# An antibody Fv against the S4 domain of tyrosine–tRNA ligase

The starting design is an antibody Fv whose heavy-chain loops lie across the target's strands, while its light chain meets a neighboring basic patch. The target is the S4 RNA-binding domain of tyrosine–tRNA ligase from *Listeria welshimeri* serovar 6b. All structures and outcomes here are computer predictions, untested by experiment.

Target sequence: VNLVDWLVSLGIEPSKRQAREDVTNGAIYINGERQQNVEKVIDASDRIENKFTIVRRGKKKYFLVSY

Starting design: VH: QVQLVQSGAEVKKPGSSVKVSCKASGYVFIIYFTNWVRQAPGQGLEYLGIIAPFFDDENYNEKFKGRVTITADKSTSTAYMELSSLRSEDTAVYYCARGNFGVVGGFFERFVWGQGTMVTVSS VL: DVVMTQSPLSLPVTLGQPASISCRSSQSDEDGHGDTGVYWFQQRPGQSPRRLIYQNSNLDSGVPDRFSGSGSGTDFTLKISRVEAEDVGVYYCMQGVFFFFTFGQGTKLEIK

A model of the two together, with the target as the first chain:
């Protein structure tokens, strides 16, 4: 799943436009790592213990994604 | 099963410090936030602060700024809260709690509390 | 700082009758992305608090469906459709913004 589409589908971002902007500006972190590539694909390598992904938006807005 | 076990009750003199531990089991400690809340006798709940161990990040209620320190030991899955310069009004039950407040997906709906630690400050 | 104000602070209710508790935030929990995060906790006498409602209206696991939450913006409500003896306790609302959280003062529910 594409990172931008994934963020919107989870409600972390309200729209694809906002998601692309936030990713491009370096506001999105996946498991503590800044992600600025809007073409990134979210896959199993992004899962902690194959169960979770932690997303940060901005400085302190945290989201726990459960599978 | 998910469980938070806190250290035992403490009696302290004014001006000293207390450090309460909160050992987590049954879940992946580092990906959850650990919150600290207290309740003075006959009073409501008062939020102290939070730690996100995965990010080594914490935040504190401004009322306690400079007196409270929240830490975590990832290797033992244990969170700590230390309150310094104790006063009689710090007498309370101190709770740790697992919970996430920036919710996505609803899968971390449960908020799990420790059993509480009574801290009594008296001369 | 966000201030959460509950009303009433004391709520005597006849068994089987409905109960309603209001909570008002001094500011919205929205940040331009539509986020809302009011939570309701129940504390029975002598026990640790228990979460009932998360994100305004979602029932936590194991919470009876006679509990419901509603509200948006700055005004939020917890309702119990038919009060039972086990519902005695203190109810707290809580709101968090940007890794910072505040409880309301509590509402003591009693059976009269």

Numbering runs sequentially along each chain, without an antibody scheme. Heavy-chain V28, I31, Y32 and F54 cover a hydrophobic surface formed by target I48, F52, I54 and L64. Heavy-chain F33, F55 and D57 gather around target Y62, and heavy-chain V104 rests against target I12 and F63. Light-chain D31 and D35 form salt bridges with target R57 and K61.

Each step mutates the parent sequence, meaning the best design so far.

## Around target Y62

Q: Up, down, or flat: predicted binding after heavy-chain F33R + V104F + F107E?

A: Down. In the parent, F33 lies against target Y62, V104 meets target I12 and F63, and F107 grazes target S66. The variant has no reliable placement, so misplaced charge and excess bulk are only possible explanations. The parent stays.

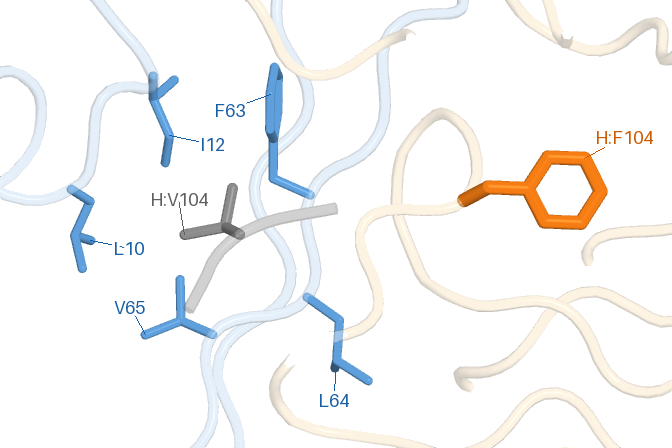
Heavy-chain V104F, overlaid on the parent's pose near target I12 and F63, with the old side chain gray, the new one orange and target residues blue. These views use one predicted model apiece and draw its polar contacts as dashes; the discussion ignores those that don't recur across predictions.

Q: Would heavy-chain F33Y + D57R be a predicted gain or loss for binding?

A: A loss. D57 normally pairs with target K60 and hydrogen-bonds to target Y62, which F33 also touches. Arginine could repel that lysine, but the variant's pose is uncertain and neither mutation is tested alone. Both are dropped.

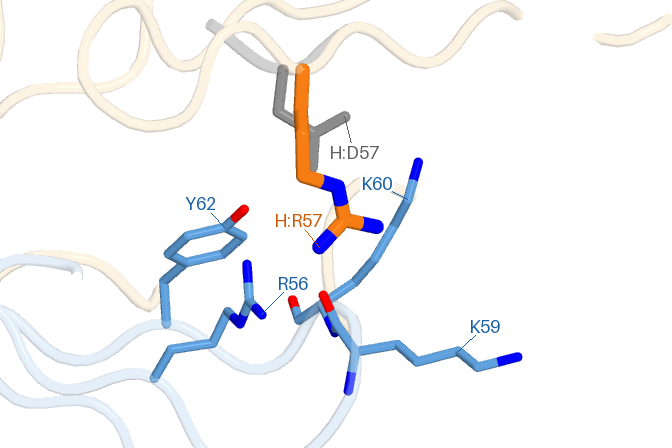
Heavy-chain D57R, overlaid on the parent's pose near target R56, K60 and Y62.

## The hydrophobic face and its borders

Q: Consider heavy-chain I31Y + light-chain H33W + F99Q. Does this raise, lower, or preserve predicted binding?

A: Roughly preserves it. Y31 keeps target F52 and I54 while trading L64 for I48. W33 gives up the histidine's contacts, including a hydrogen bond to target E13, and Q99 loses target Y62. Both light-chain salt bridges to target R57 also vanish, suggesting they are dispensable. The parent is unchanged.

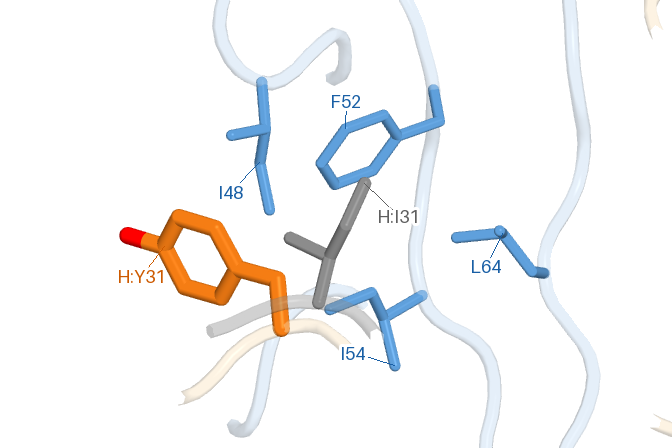
Heavy-chain I31Y beside target I48, F52, I54 and L64.

Q: Up, down, or flat: modelled binding after heavy-chain I31M + light-chain F99D?

A: Flat. Methionine covers target I48, F52 and I54, as tyrosine does. D99 exchanges contact with target Y62 for a salt bridge to K61, while light-chain F98 picks up that tyrosine. These trades may cancel, and the parent stays.

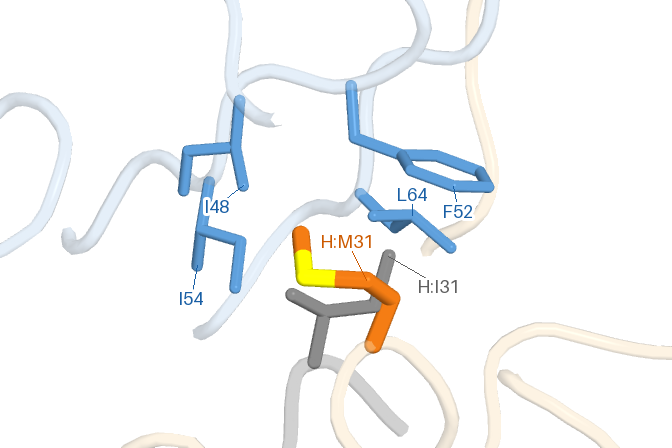
Heavy-chain I31M beside target I48, F52, I54 and L64.

Q: Would heavy-chain F54Y + F107R + F108K be a gain or a loss for predicted binding?

A: Neither one. Y54 retains target N31, I48 and I54 and adds a hydrogen bond to the N31 backbone, which may merely replace one to water. Position 107 still only brushes target S66, and 108 has no lasting contact. Nothing carries forward.

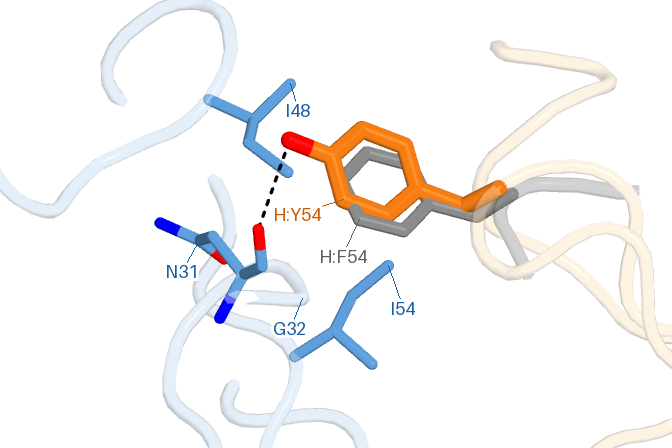
Heavy-chain F54Y with target N31, I48 and I54.

Q: Consider heavy-chain D57E + N59D + F107N. Is this expected to raise, lower, or preserve binding?

A: Preserve it. E57 keeps the hydrogen bond to target Y62 but loses the salt bridge to K60. N107 gains a hydrogen bond with target S66 involving the backbone, and position 59 remains unengaged. The parent stands.

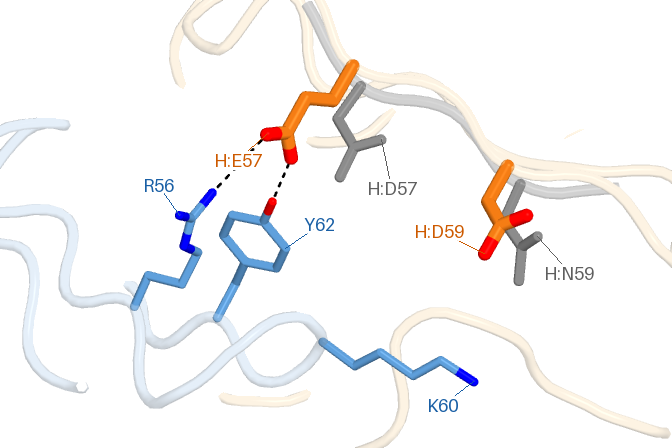
Heavy-chain D57E + N59D near target R56, K60 and Y62.

Q: Up, down, or flat: computed binding after heavy-chain F108V + light-chain F99D?

A: Flat. Neither residue at 108 engages the target steadily. D99 touches target K60, this time without a salt bridge to K61. Light-chain F98 again takes up target Y62, perhaps compensating for the missing ring. The parent is retained.

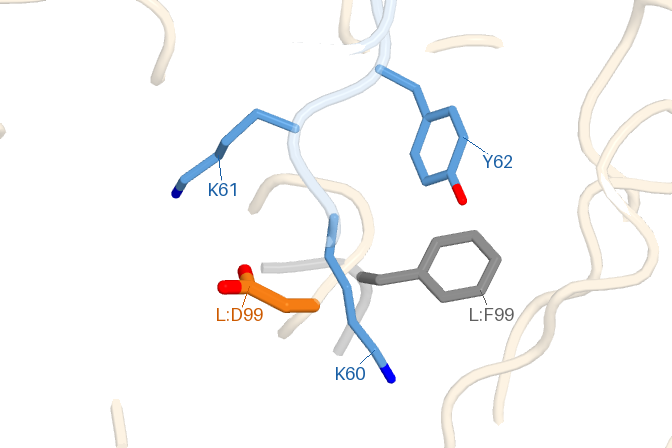
Light-chain F99D near target K60, K61 and Y62.

Q: Would heavy-chain V28G + F54M + light-chain D35N be a predicted gain or loss for binding?

A: A gain. G28 gives up target F52 and N35 loses the salt bridges to target R57 and K61, while M54 keeps target N31, I48 and I54. Nearby, heavy-chain F55 adds target Y29 and R56, and heavy-chain A52 reaches target Y62. Flexible methionine may let this loop settle closer, although no mutation can be credited alone. All three enter the parent sequence.

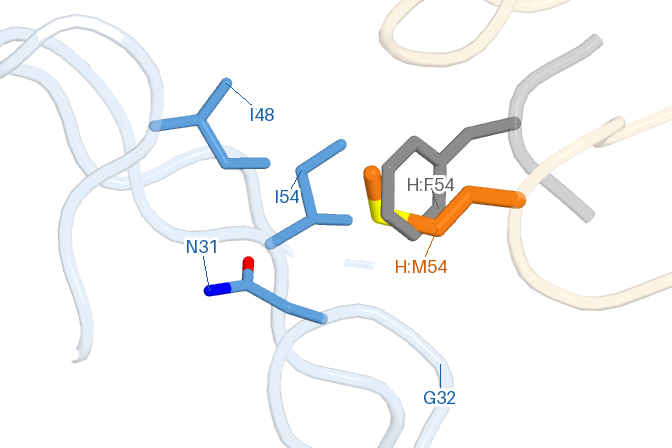
Heavy-chain F54M with target N31, I48 and I54.

## The strand around target L64 and the central surface

Q: Consider heavy-chain T34M + V104I. Does this raise, lower, or preserve modelled binding?

A: Preserves it. V104 now touches target L10 and F63 and pairs its backbone with target L64 and S66. Isoleucine, one carbon larger, keeps all this and adds target I12 and V65. Position 34 stays out of contact, and heavy-chain F107 loses target L64. The extra packing brings no clear net benefit, so the parent stays.

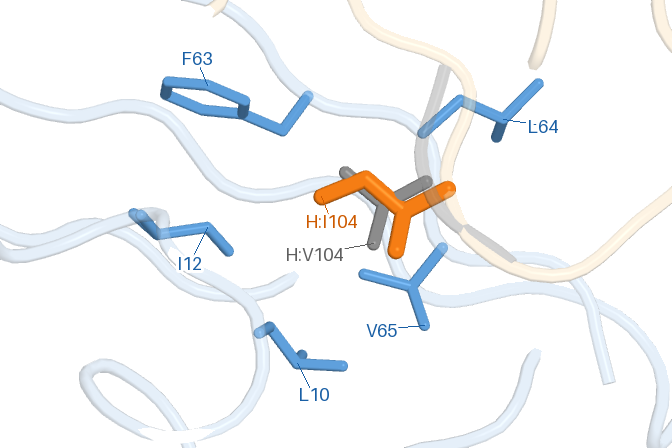
Heavy-chain V104I among target L10, I12, F63 and V65.

Q: Up, down, or flat: predicted binding after heavy-chain F55M + V103I + light-chain F99Y?

A: Sharply down. The parent's F55 spans target Y29, G32, I54, R56 and Y62, while V103 skims target L64 and F99 meets target K60 and Y62. Losing the broad ring at 55 is a plausible cause, but three mutations and no dependable pose leave that open. The variant is discarded.

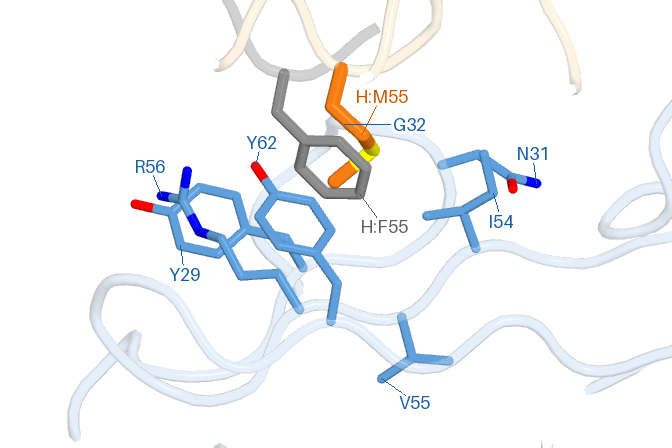
Heavy-chain F55M with target Y29, I54, R56 and Y62.

Q: Would heavy-chain G28I + light-chain F99M be a gain or a loss for computed binding?

A: Neither one. I28 reaches target E49 and F52, where glycine offers no side chain. M99 holds target Y62 but releases K60. Both positions appear to have some latitude, and the parent stands.

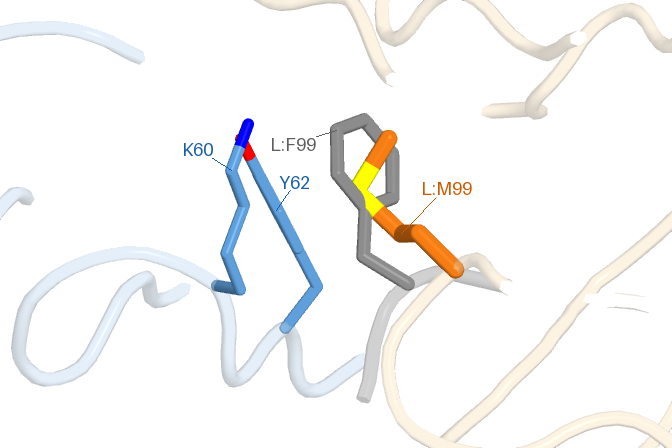
Light-chain F99M beside target K60 and Y62.

Q: Consider heavy-chain M54Q + D57S + G105F. Does this raise, lower, or preserve predicted binding?

A: Lowers it greatly. M54 normally meets target N31, I48 and I54, and D57 forms salt bridges with target R56 and K60. The mutations make the first site more polar, strip the second of charge, and add bulk where G105 grazes target S66. Any could contribute, since the variant cannot be placed confidently. None is kept.

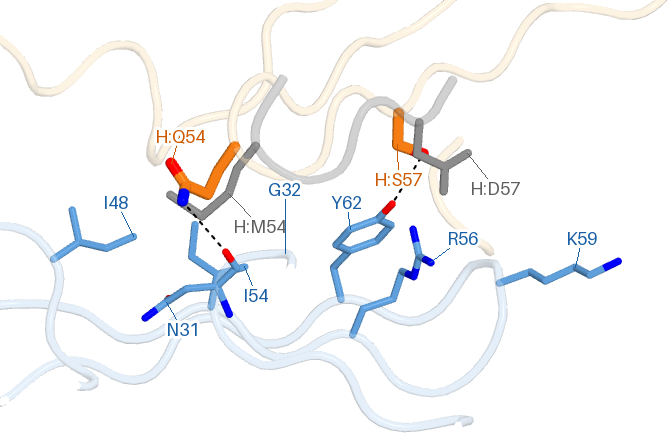
Heavy-chain M54Q + D57S near target I48, I54, R56 and Y62.

## The lysine loop and neighboring strands

Q: Up, down, or flat: expected binding after light-chain F98V + F99T?

A: Down. In the parent, F98 lies against target K61, and F99 against target K60 and Y62. Shrinking both may leave neither able to cover for the other, though there is no trustworthy pose to confirm it. The parent stays.

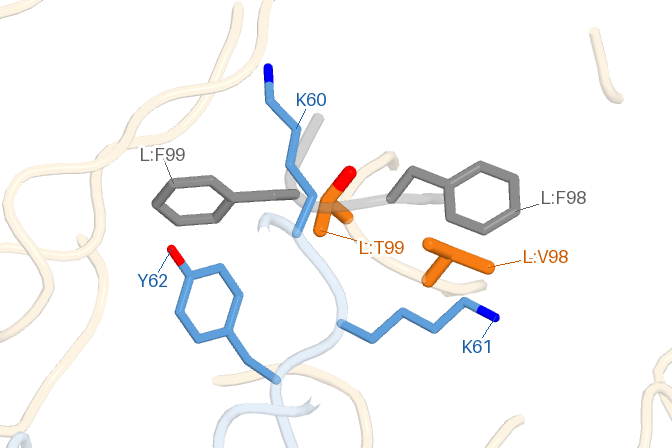
Light-chain F98V + F99T near target K60, K61 and Y62.

Q: Would heavy-chain G102I + light-chain H33F + F99M be a predicted gain or loss for binding?

A: A loss. I102 keeps its backbone bond to target L64 and adds contact with F63. Light-chain position 33 shifts from target K61 to R57, and M99 retains both partners. Elsewhere, heavy-chain D57 loses its salt bridge to target R56 and heavy-chain F107 leaves target L64. These indirect losses may outweigh the new packing. The mutations are dropped.

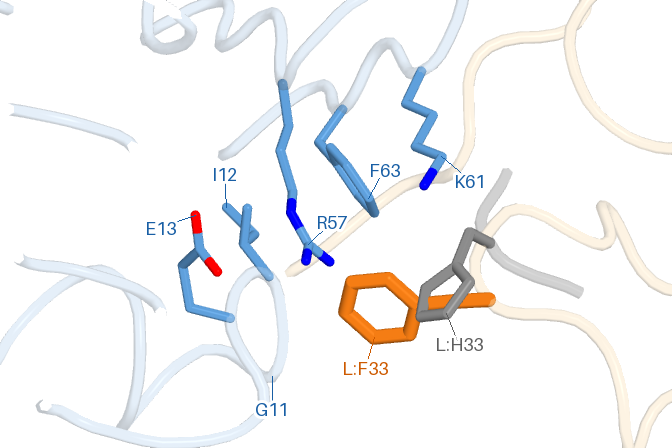
Light-chain H33F near target R57, K61 and F63.

Q: Consider heavy-chain F55Y + light-chain H33F. Does this raise, lower, or preserve computed binding?

A: Preserves it. Y55 keeps the ring's contacts and adds hydrogen bonds to the backbone of target G32 and I54. However, light-chain position 33 loses target K61, and heavy-chain M54 and V104 lose target I48 and F63, respectively. Either ring seems acceptable at 55, and the parent is unchanged.

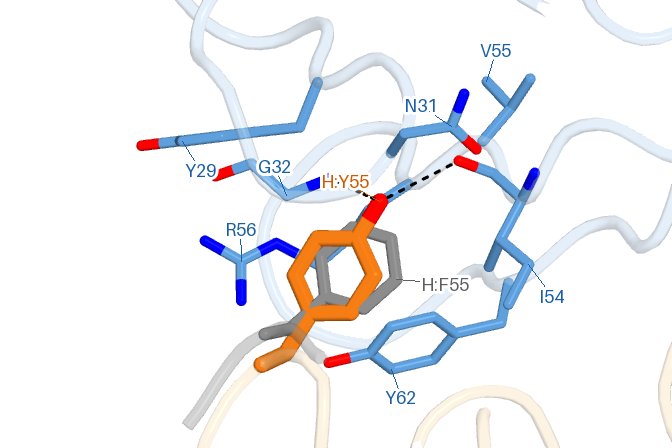
Heavy-chain F55Y with target Y29, G32, I54, R56 and Y62.

Q: Up, down, or flat: modelled binding after heavy-chain E58Y + G106N + light-chain F99I?

A: Down. Position 58 loses a backbone hydrogen bond with target K60, while 106 gains one with target S66. I99 keeps target K60 but loses Y62. Since other steps tolerate that loss at 99, removing an acid near the lysine may contribute. The parent stands.

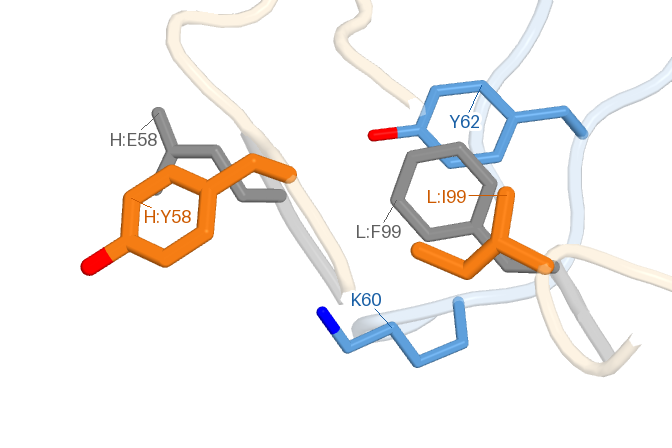
Heavy-chain E58Y + light-chain F99I beside target K60 and Y62.

Q: Would heavy-chain F33M + G105H be a gain or a loss for predicted binding?

A: Neither one. M33 still touches target Y62, suggesting that a ring is optional here. H105 reaches target V65 and bonds with the S66 backbone, but heavy-chain V104 loses its own bond there. This looks like an exchange, and the parent stays.

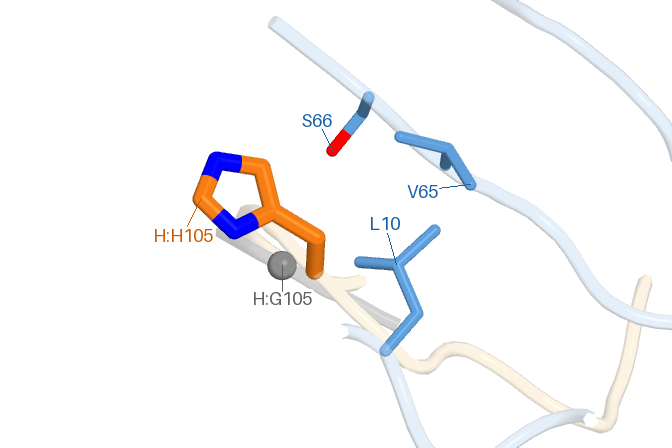
Heavy-chain G105H near target L10, V65 and S66.

Q: Consider heavy-chain V104I + light-chain F98D. Does this raise, lower, or preserve predicted binding?

A: Raises it greatly. I104 again adds target I12 and V65. Where phenylalanine only leans on target K61, D98 forms a salt bridge with it and also touches target K60. Heavy-chain F101 gains target Y62 and a backbone bond with L64. The flat result for V104I with T34M points toward the aspartate or the combination, but neither mutation is isolated. Both are kept.

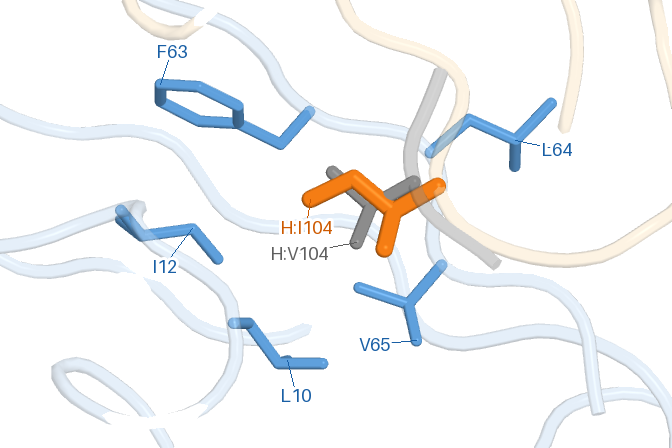
Heavy-chain V104I among target L10, I12, F63, L64 and V65.

## What this target wants

The best design carries heavy-chain V28G + F54M + V104I and light-chain D35N + F98D. Its predicted binding is far better than the start's, with moderate confidence in the modelled interface.

Final design: VH: QVQLVQSGAEVKKPGSSVKVSCKASGYGFIIYFTNWVRQAPGQGLEYLGIIAPMFDDENYNEKFKGRVTITADKSTSTAYMELSSLRSEDTAVYYCARGNFGVIGGFFERFVWGQGTMVTVSS VL: DVVMTQSPLSLPVTLGQPASISCRSSQSDEDGHGNTGVYWFQQRPGQSPRRLIYQNSNLDSGVPDRFSGSGSGTDFTLKISRVEAEDVGVYYCMQGVDFFFTFGQGTKLEIK

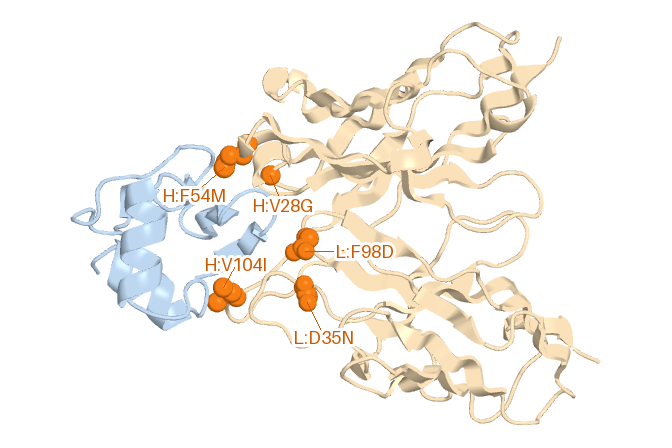
The final complex, with the target pale blue, the binder pale orange and side chains that differ from the start as orange spheres.

The predictions favor hydrophobic cover for target I48, F52, I54 and Y62, supplied by heavy-chain 31, 33, 54 and 55. The first three accept more than one largely nonpolar side chain, while 55 appears to suit an aromatic ring. Heavy-chain 101, 102 and 104 pair their backbones with the strand around target L64, with a branched aliphatic residue at 104 facing target L10, I12, F63 and V65.

Acids are favored at heavy-chain 57, near target R56, and at light-chain 98, near target K61, with light-chain F99 alongside covering target K60 and Y62. Placement seems to matter, since aspartate at light-chain 99 brings no gain and the one at light-chain 35 is expendable.

Although the evidence comes from combined mutations, the predictions argue against removing the acid at heavy-chain 57 or the ring at 55, putting charge at heavy-chain 33 or a bulky ring at 104, and shrinking light-chain 98 and 99 together.